Mutating an antibody against a DUF4189 domain-containing protein

The target, a DUF4189 domain-containing protein from Alphaproteobacteria: MTLLVLLASLYVAPNAWAVGAIAIDDQMGDDEPAYGVAVGEDNKRSAKKAALRYCRQNGGSNCRFIVWFETCGAVAVSKDYYGYGYGRTKAKATADALNMCDSNECNIVSAECE

The starting antibody Fv, with its heavy-chain and light-chain variable domains: VH: QVQLQESGPGLVAPSQSLSITCTVSGFSLTSYDVNWVRQPPGKGLEWLGMIRYSGETSYNSALKSRLSISKDNSKSQVFLKMNSLHTDDTARYYCARGRRMIIAYWGQGTTLTVSS VL: DIVLTQSPASLSASVGETVTITCRASGNIKMKLAWYQQKQGKSPQLLVYYAHLLQDGVPSRFSGSGSGTQYSLKINSLQPEDFGSYYCQHFRPTPFTFGGGTKLEIK

The predicted pose of the binder on its target:
């Protein structure tokens, strides 16, 4: 019978989460920066490790942790600059990344939300 | 290991010209920028100019008419030239490596004295 | 050209104290600001770039903050090796300029 289903629904309390992180390698010579944006991680340590791993997977050999975030994170790059942003919406995160990058050649290369 | 080393004449008379050489190792001048910065005795830092990996240059606005920066990529050398020296040009002159506009690695600097 | 106004020009502090140095830009530099430490007789060393990012190897007692035209460098729990001069510098875009410097002396 269905007794276990009722117990499961009583204990499901959606909590908490979820920490994001951004990592960048800005030491790529004349290449664009490598980057990693992690979301959906259980804690700050796990988010940092995931962002660094993604940055390395994108070709970075000297990836550095940049920032933790709670909801949305984004990275923009151009030839000479880069920017990152975070906020409650993808629009906020991407706008802040582009504003920090501050060049008409800046492009969003990653934007991730929880 | 990234290194930059400045060499210059040490002492120069007023109205003459200066040439300082920055010799670099551990990186290619085709991938990084080199900046020039000076520091008069007991005073602050003053940015003089930059040569980009591409060869493009930019200069301090007040000094632009007297400055020239060039490089030889194959010799790993960057050159600073300054004309019409005055005693106010007495300073320690640094070259420093830049990437994506960030200056992180500095030479030890070389002292120029402009005196009769 | 962007002018950077640094304050104070000098300050004295004891080991273990916390100090804050400020840098005001004459126009919006959009966090394209670096901080350098220079010890007596040595070359400058990069501490902070993009206003708050620590250069590799810089102790976490250093922190940078700010946006727009106002920026600061904070040094928590001063150590004997922290005494020297500090400079801000912008890189939005050329010509780059330095602030006038802050000399941090032991009290």

Residues are numbered sequentially along each chain, rather than by an antibody scheme. All structures and binding effects here come from computation, not experiment.

The site on the target includes an acidic loop from Asp26 to Pro33 and a loop from Ser78 to Tyr81, both met mainly by the heavy chain. The light chain covers strand residues Arg64, Ile66, Tyr82 and Tyr84, and a helix end from Asn99 to Cys101, followed by Asp102. Each round is compared with the baseline, the best design up to that point.

The first round combines light-chain Y50N and F91W. Predicted affinity: greatly compromised. In the baseline, light-chain Tyr50 in CDR-L2 lies against target Tyr82 and Met100, while Phe91 in CDR-L3 makes a backbone hydrogen bond to target Tyr81. The mutant cannot be placed reliably on the target. Asparagine may cover too little of that greasy surface, or tryptophan may be too bulky, but the pair cannot be separated. Both are dropped.

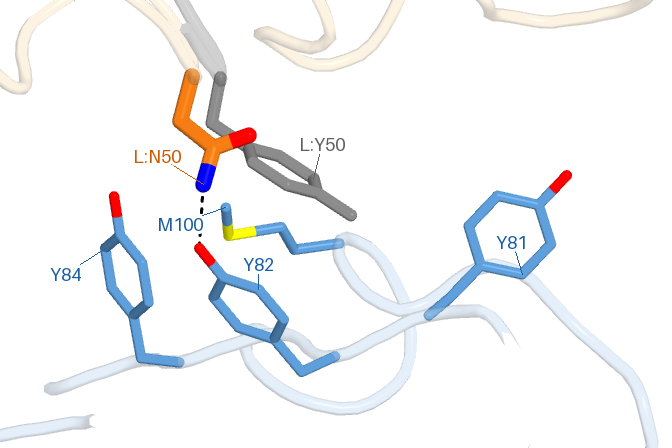
Light-chain Y50N near target Tyr81, Tyr82, Tyr84 and Met100, with the old side chain gray, the new one orange and target residues blue. The close-ups each come from a single predicted structure, whose polar contacts are dashed; a bond that most other predictions lack is treated as absent in the text.

Engineered into the baseline, heavy-chain M101R is predicted to loosen binding. The original methionine, in CDR-H3, rests on target Asp80 and Tyr81. Arginine might seem a natural partner for the aspartate, yet no trustworthy complex emerges. The position probably suits a flexible, nonpolar side chain better than a charge that is costly to bury, and methionine stays.

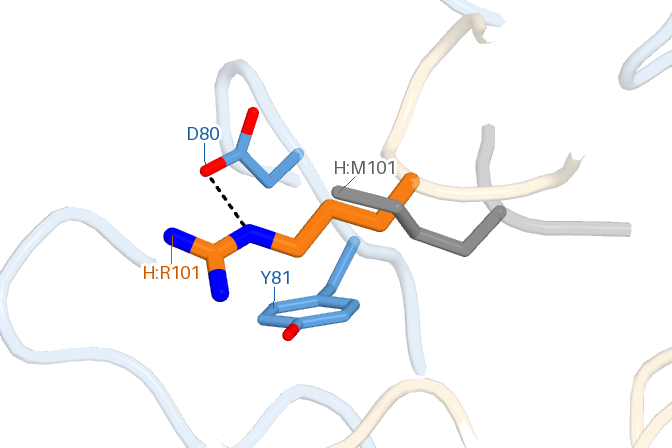
Heavy-chain M101R beside target Asp80 and Tyr81.

With heavy-chain R52H and light-chain L53R, the binder is expected to bind worse. Heavy-chain Arg52 in CDR-H2 forms a salt bridge with target Asp80, which a shorter, mostly neutral histidine is unlikely to reproduce. Light-chain Leu53 in CDR-L2 meets target Ile66, a hydrophobic partner with little to offer arginine. The mutant's placement is uncertain and either change could be responsible, so the baseline stands.

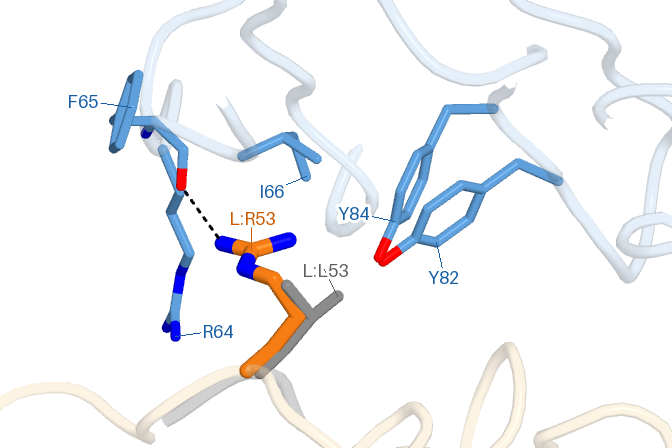
Light-chain L53R near target Arg64, Ile66, Tyr82 and Tyr84.

After light-chain H52L and P93I, the modelled interface is plausibly less stable. Light-chain His52 in CDR-L2 both stacks against target Tyr84 and hydrogen bonds to it, and leucine has no polar group for that bond. Pro93 in CDR-L3 only grazes target Tyr81, though proline can also shape a loop. With no dependable structure for the mutant, these remain guesses, and neither mutation is kept.

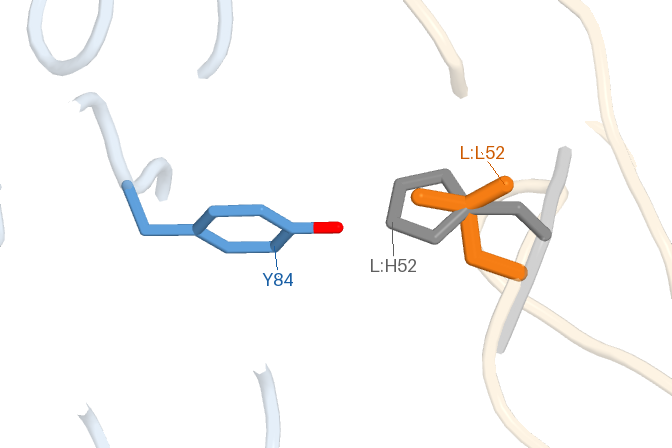
Light-chain H52L beside target Tyr84.

The next round brings together heavy-chain A104R with light-chain M31F and Q55L. Predicted affinity: improved. Light-chain Met31 in CDR-L1 has no lasting contact, whereas phenylalanine settles against target Met100, a favorable pairing of ring and sulfur-bearing side chain. Heavy-chain Arg104 in CDR-H3 just reaches target Gln27, which alanine does not. Light-chain position 55 in CDR-L2 only brushes target Arg64 either way, and light-chain Lys30 loses its packing with target Asn99. The new hydrophobic contact is an attractive explanation, but no single mutation can be credited. All three enter the baseline.

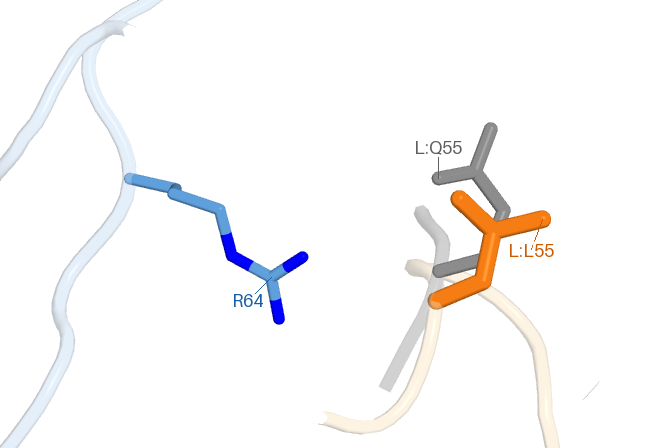
Light-chain Q55L beside target Arg64.

Introduced into this baseline, light-chain L54S is predicted to preserve binding. This CDR-L2 residue hydrogen bonds to target Arg64 through its backbone, and serine does so just as leucine does. A main-chain contact can be indifferent to the side chain, which probably explains the tolerance. With nothing gained, leucine stays.

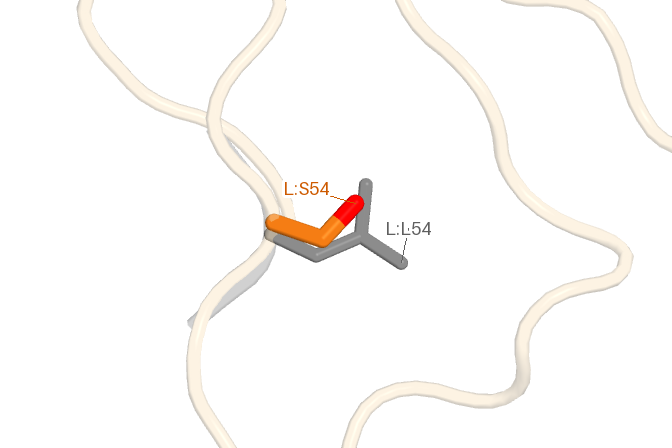
Light-chain L54S, with no target residue near enough to be drawn.

As for heavy-chain R100N with light-chain H52I and F91L, the binder ends up binding worse in the prediction. Heavy-chain Arg100 in CDR-H3 bonds to the backbone of target Asp31 and Lys79 and lies along Glu32 and Pro33. The shorter asparagine bonds to the backbone of target Asp26 instead. Light-chain Ile52 gives up the hydrogen bond to target Tyr84 and hardly meets the ring, while Leu91 loses hold of target Tyr81. Heavy-chain Ser31 and Tyr32 gain contacts around target Gly29 and Asp30, apparently too little to compensate. The blame cannot be divided, and all three mutations are discarded.

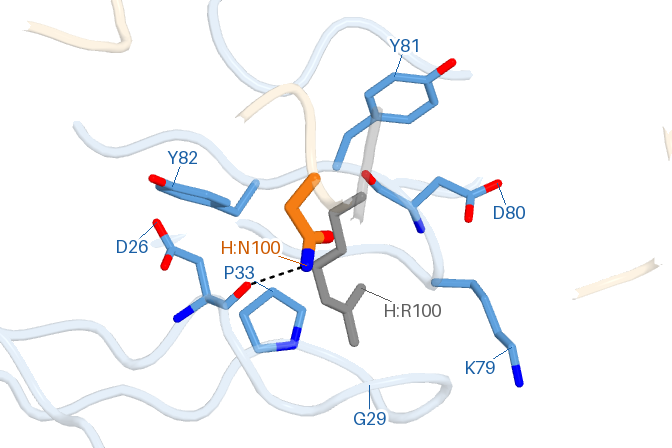
Heavy-chain R100N among target Asp26, Gly29, Pro33 and Lys79 to Tyr82.

The interface after heavy-chain R99D is predicted to be far more stable. In the baseline, this CDR-H3 arginine lies along target Gln27 and Met28 and bonds to their backbone. Aspartate keeps only a contact with Gln27, but CDR-H1 takes over: heavy-chain Tyr32 bonds to the Gln27 backbone and meets Met28, and Ser31 forms a backbone-to-backbone bond with target Asp30. Some contacts go, including the salt bridge from light-chain Lys30 to target Asp102.

Simple charge matching would not suggest an acid beside an acidic loop. One inference is that removing the long arginine lets CDR-H1 seat against that loop. R99D joins the baseline.

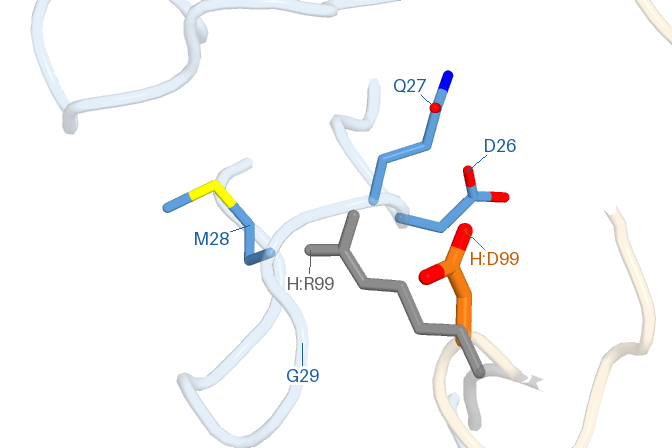
Heavy-chain R99D beside target Asp26, Gln27, Met28 and Gly29.

The following round makes heavy-chain Y32S and R97K together with light-chain Y50I. Predicted affinity: severely compromised. Serine is too small to replace heavy-chain Tyr32, which bonds to the target Gln27 backbone and covers Met28 and Gly29. Heavy-chain Arg97 in CDR-H3 only skims Gln27. Light-chain Tyr50 bonds to the target Tyr82 backbone and lies against Tyr82 and Met100, and isoleucine has neither its ring nor its hydroxyl. The mutant finds no convincing placement. Losing the tyrosines is a likely cause, though unproven, and the baseline is unchanged.

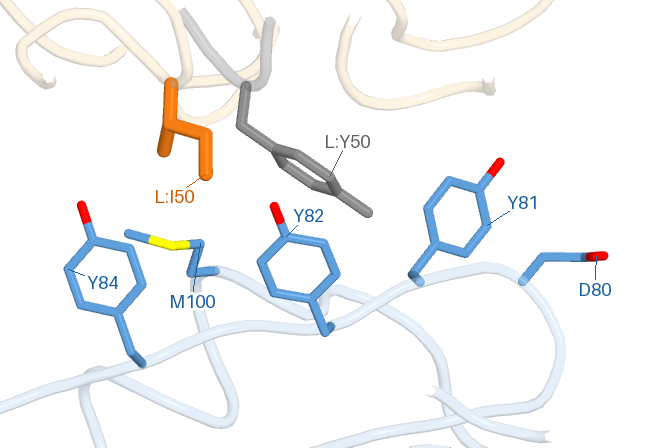
Light-chain Y50I near target Asp80, Tyr81, Tyr82, Tyr84 and Met100.

Built into the baseline, light-chain I29V leaves predicted binding about the same. Neither residue at this CDR-L1 position holds a contact with the target, and trimming a methyl group keeps the side chain branched and hydrophobic. The baseline retains isoleucine.

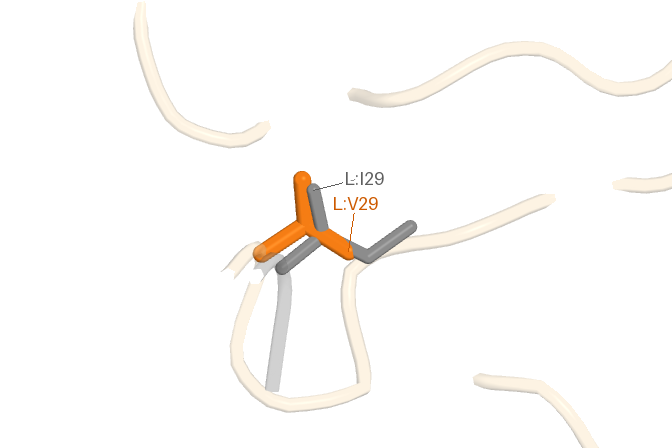
Light-chain I29V, with no target residue within drawing range.

With light-chain P93L, the binder is expected to bind about as well as before. Proline only grazes target Tyr81, while leucine makes a backbone hydrogen bond to it, perhaps using the amide hydrogen that proline lacks. The bond brings no clear benefit, and the mutation is not adopted. This tolerance hints that H52L was the costlier partner of P93I, although both the substitution and the baseline differ.

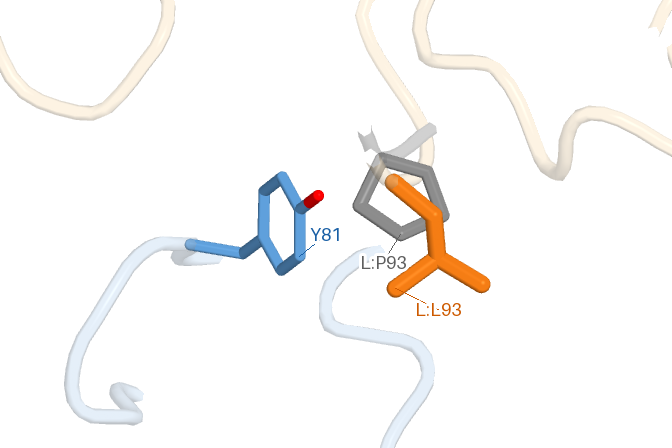
Light-chain P93L beside target Tyr81.

After heavy-chain T30H and R100V, the computed interface is plausibly less stable. Position 30 in CDR-H1 makes only glancing contact with target Asp30 as either residue. Heavy-chain Val100 still sits against target Pro33 and Asp80, but loses the arginine's hydrogen bonds to the backbone of Asp31, Ser78, Lys79 and Tyr81. That loss is the likelier cause, since arginine's long reach and hydrogen-bond donors suit a cluster of backbone carbonyls. The salt bridge from light-chain Lys30 to target Asp102 returns without rescuing the design, and both mutations are dropped.

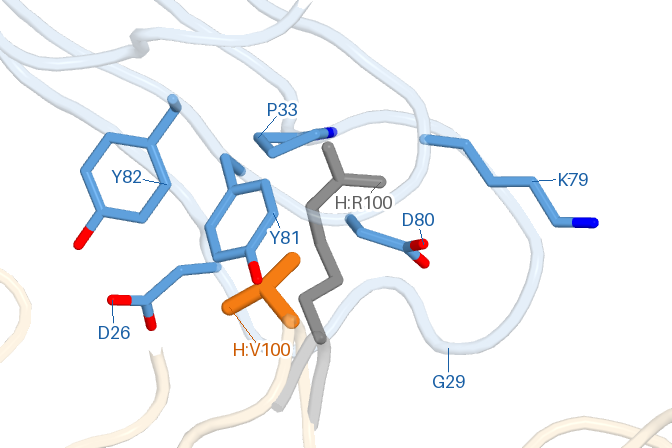
Heavy-chain R100V among target Asp26, Gly29, Pro33 and Lys79 to Tyr82.

Light-chain F91L is next tried alone. Predicted affinity: sharply compromised. Phenylalanine lies against target Tyr81 and bonds to it through the backbone, whereas leucine keeps only a faint contact. Across the interface, heavy-chain Tyr32 also loses its hold on target Gln27 and Met28, despite new contacts elsewhere. The ring probably helps position the whole antibody, so hydrophobicity alone is not enough. The contacts do not explain why the earlier combination containing F91L suffered less. Phe91 stays.

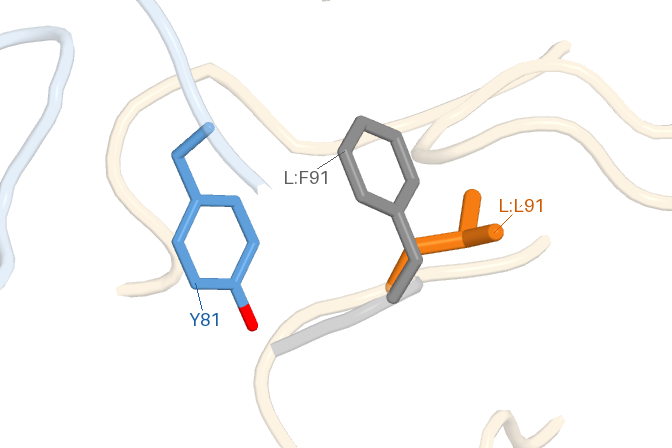
Light-chain F91L beside target Tyr81.

Added to the baseline, light-chain I29V and L55E are predicted to tighten binding. Val29 again stays clear of the target, and Glu55 lacks even leucine's slight contact with target Arg64. Elsewhere, heavy-chain Tyr32 shifts from target Met28 to Gln27 and bonds to the Gly29 backbone, heavy-chain Arg97 bonds to Gln27, and light-chain Tyr49 leaves target Asp26. Because I29V alone was neutral on this baseline, L55E probably drives the gain. A negative charge near Arg64 may help, but Glu55 forms no salt bridge with it, so the effect seems indirect. Both mutations are carried forward.

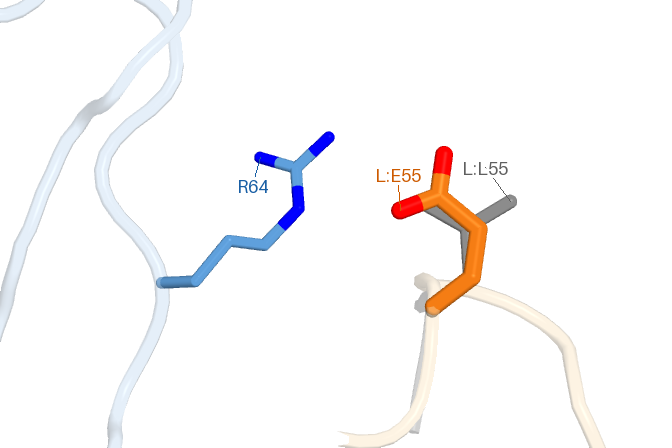
Light-chain L55E near target Arg64.

As for light-chain Y50F and L53H, the binder ends up with far worse predicted binding. Phe50 still lies against target Tyr82 and Met100, but without the hydroxyl it cannot bond to the Tyr82 backbone. His53 keeps leucine's contact with target Ile66 and loses the one with Tyr84. The missing hydroxyl, the more polar residue on a hydrophobic patch, or both could account for the drop. Neither mutation is kept.

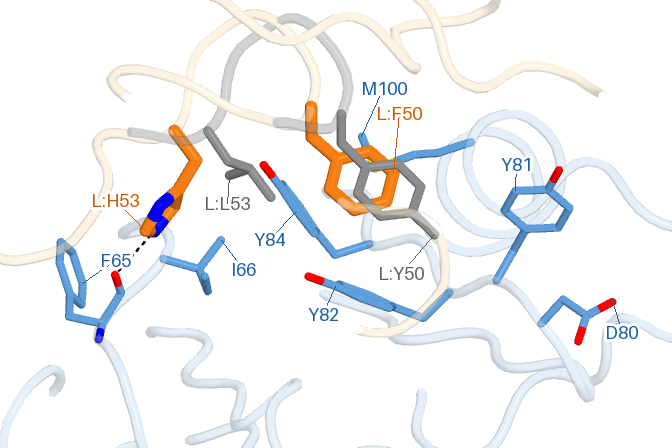
Light-chain Y50F and L53H near target Ile66, Tyr81, Tyr82, Tyr84 and Met100.

The best design overall carries heavy-chain R99D and A104R with light-chain I29V, M31F and Q55E, the last reached by way of leucine. It is predicted to bind far better than the start, with a confidently modelled interface.

Its sequences: VH: QVQLQESGPGLVAPSQSLSITCTVSGFSLTSYDVNWVRQPPGKGLEWLGMIRYSGETSYNSALKSRLSISKDNSKSQVFLKMNSLHTDDTARYYCARGDRMIIRYWGQGTTLTVSS VL: DIVLTQSPASLSASVGETVTITCRASGNVKFKLAWYQQKQGKSPQLLVYYAHLLEDGVPSRFSGSGSGTQYSLKINSLQPEDFGSYYCQHFRPTPFTFGGGTKLEIK

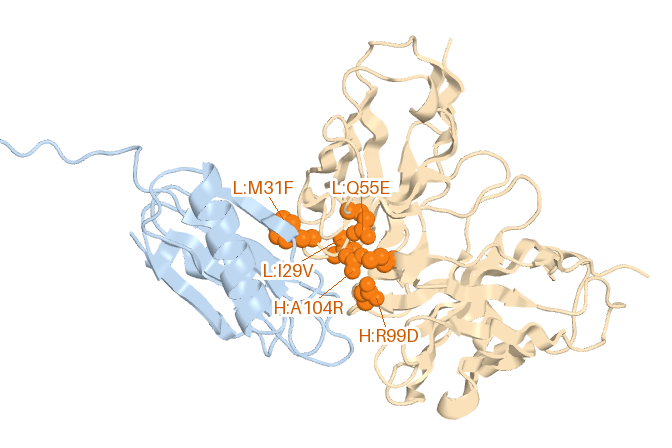
The whole final complex, with the target pale blue, the binder pale orange and side chains that differ from the start as orange spheres.

Against the target's two loops, the predictions favor heavy-chain Arg100 for bonding to backbone groups, nonpolar Met101 against Asp80 and Tyr81, and Arg52 paired with Asp80. They strongly prefer aspartate to arginine at heavy-chain 99. In the final model, heavy-chain Tyr32, Arg97 and Tyr105 gather around target Gln27, while Arg104 forms a salt bridge with target Asp26.

On the light chain, they favor rings against the target's tyrosines and Met100: Phe91, Tyr50 with its hydroxyl, His52 and Phe31, supported by hydrophobic Leu53 at target Ile66. Of these, only Phe91 was tested alone. At the edges, light-chain Lys30 pairs with target Asp102 and Asp56 with target Arg64, and glutamate appears preferable at 55. Light-chain positions 29, 54 and 93 tolerate the single changes tried. The predictions argue against shortening heavy-chain Arg100, charging heavy-chain 101, or stripping the interface of its aromatic rings and their hydrogen-bonding groups.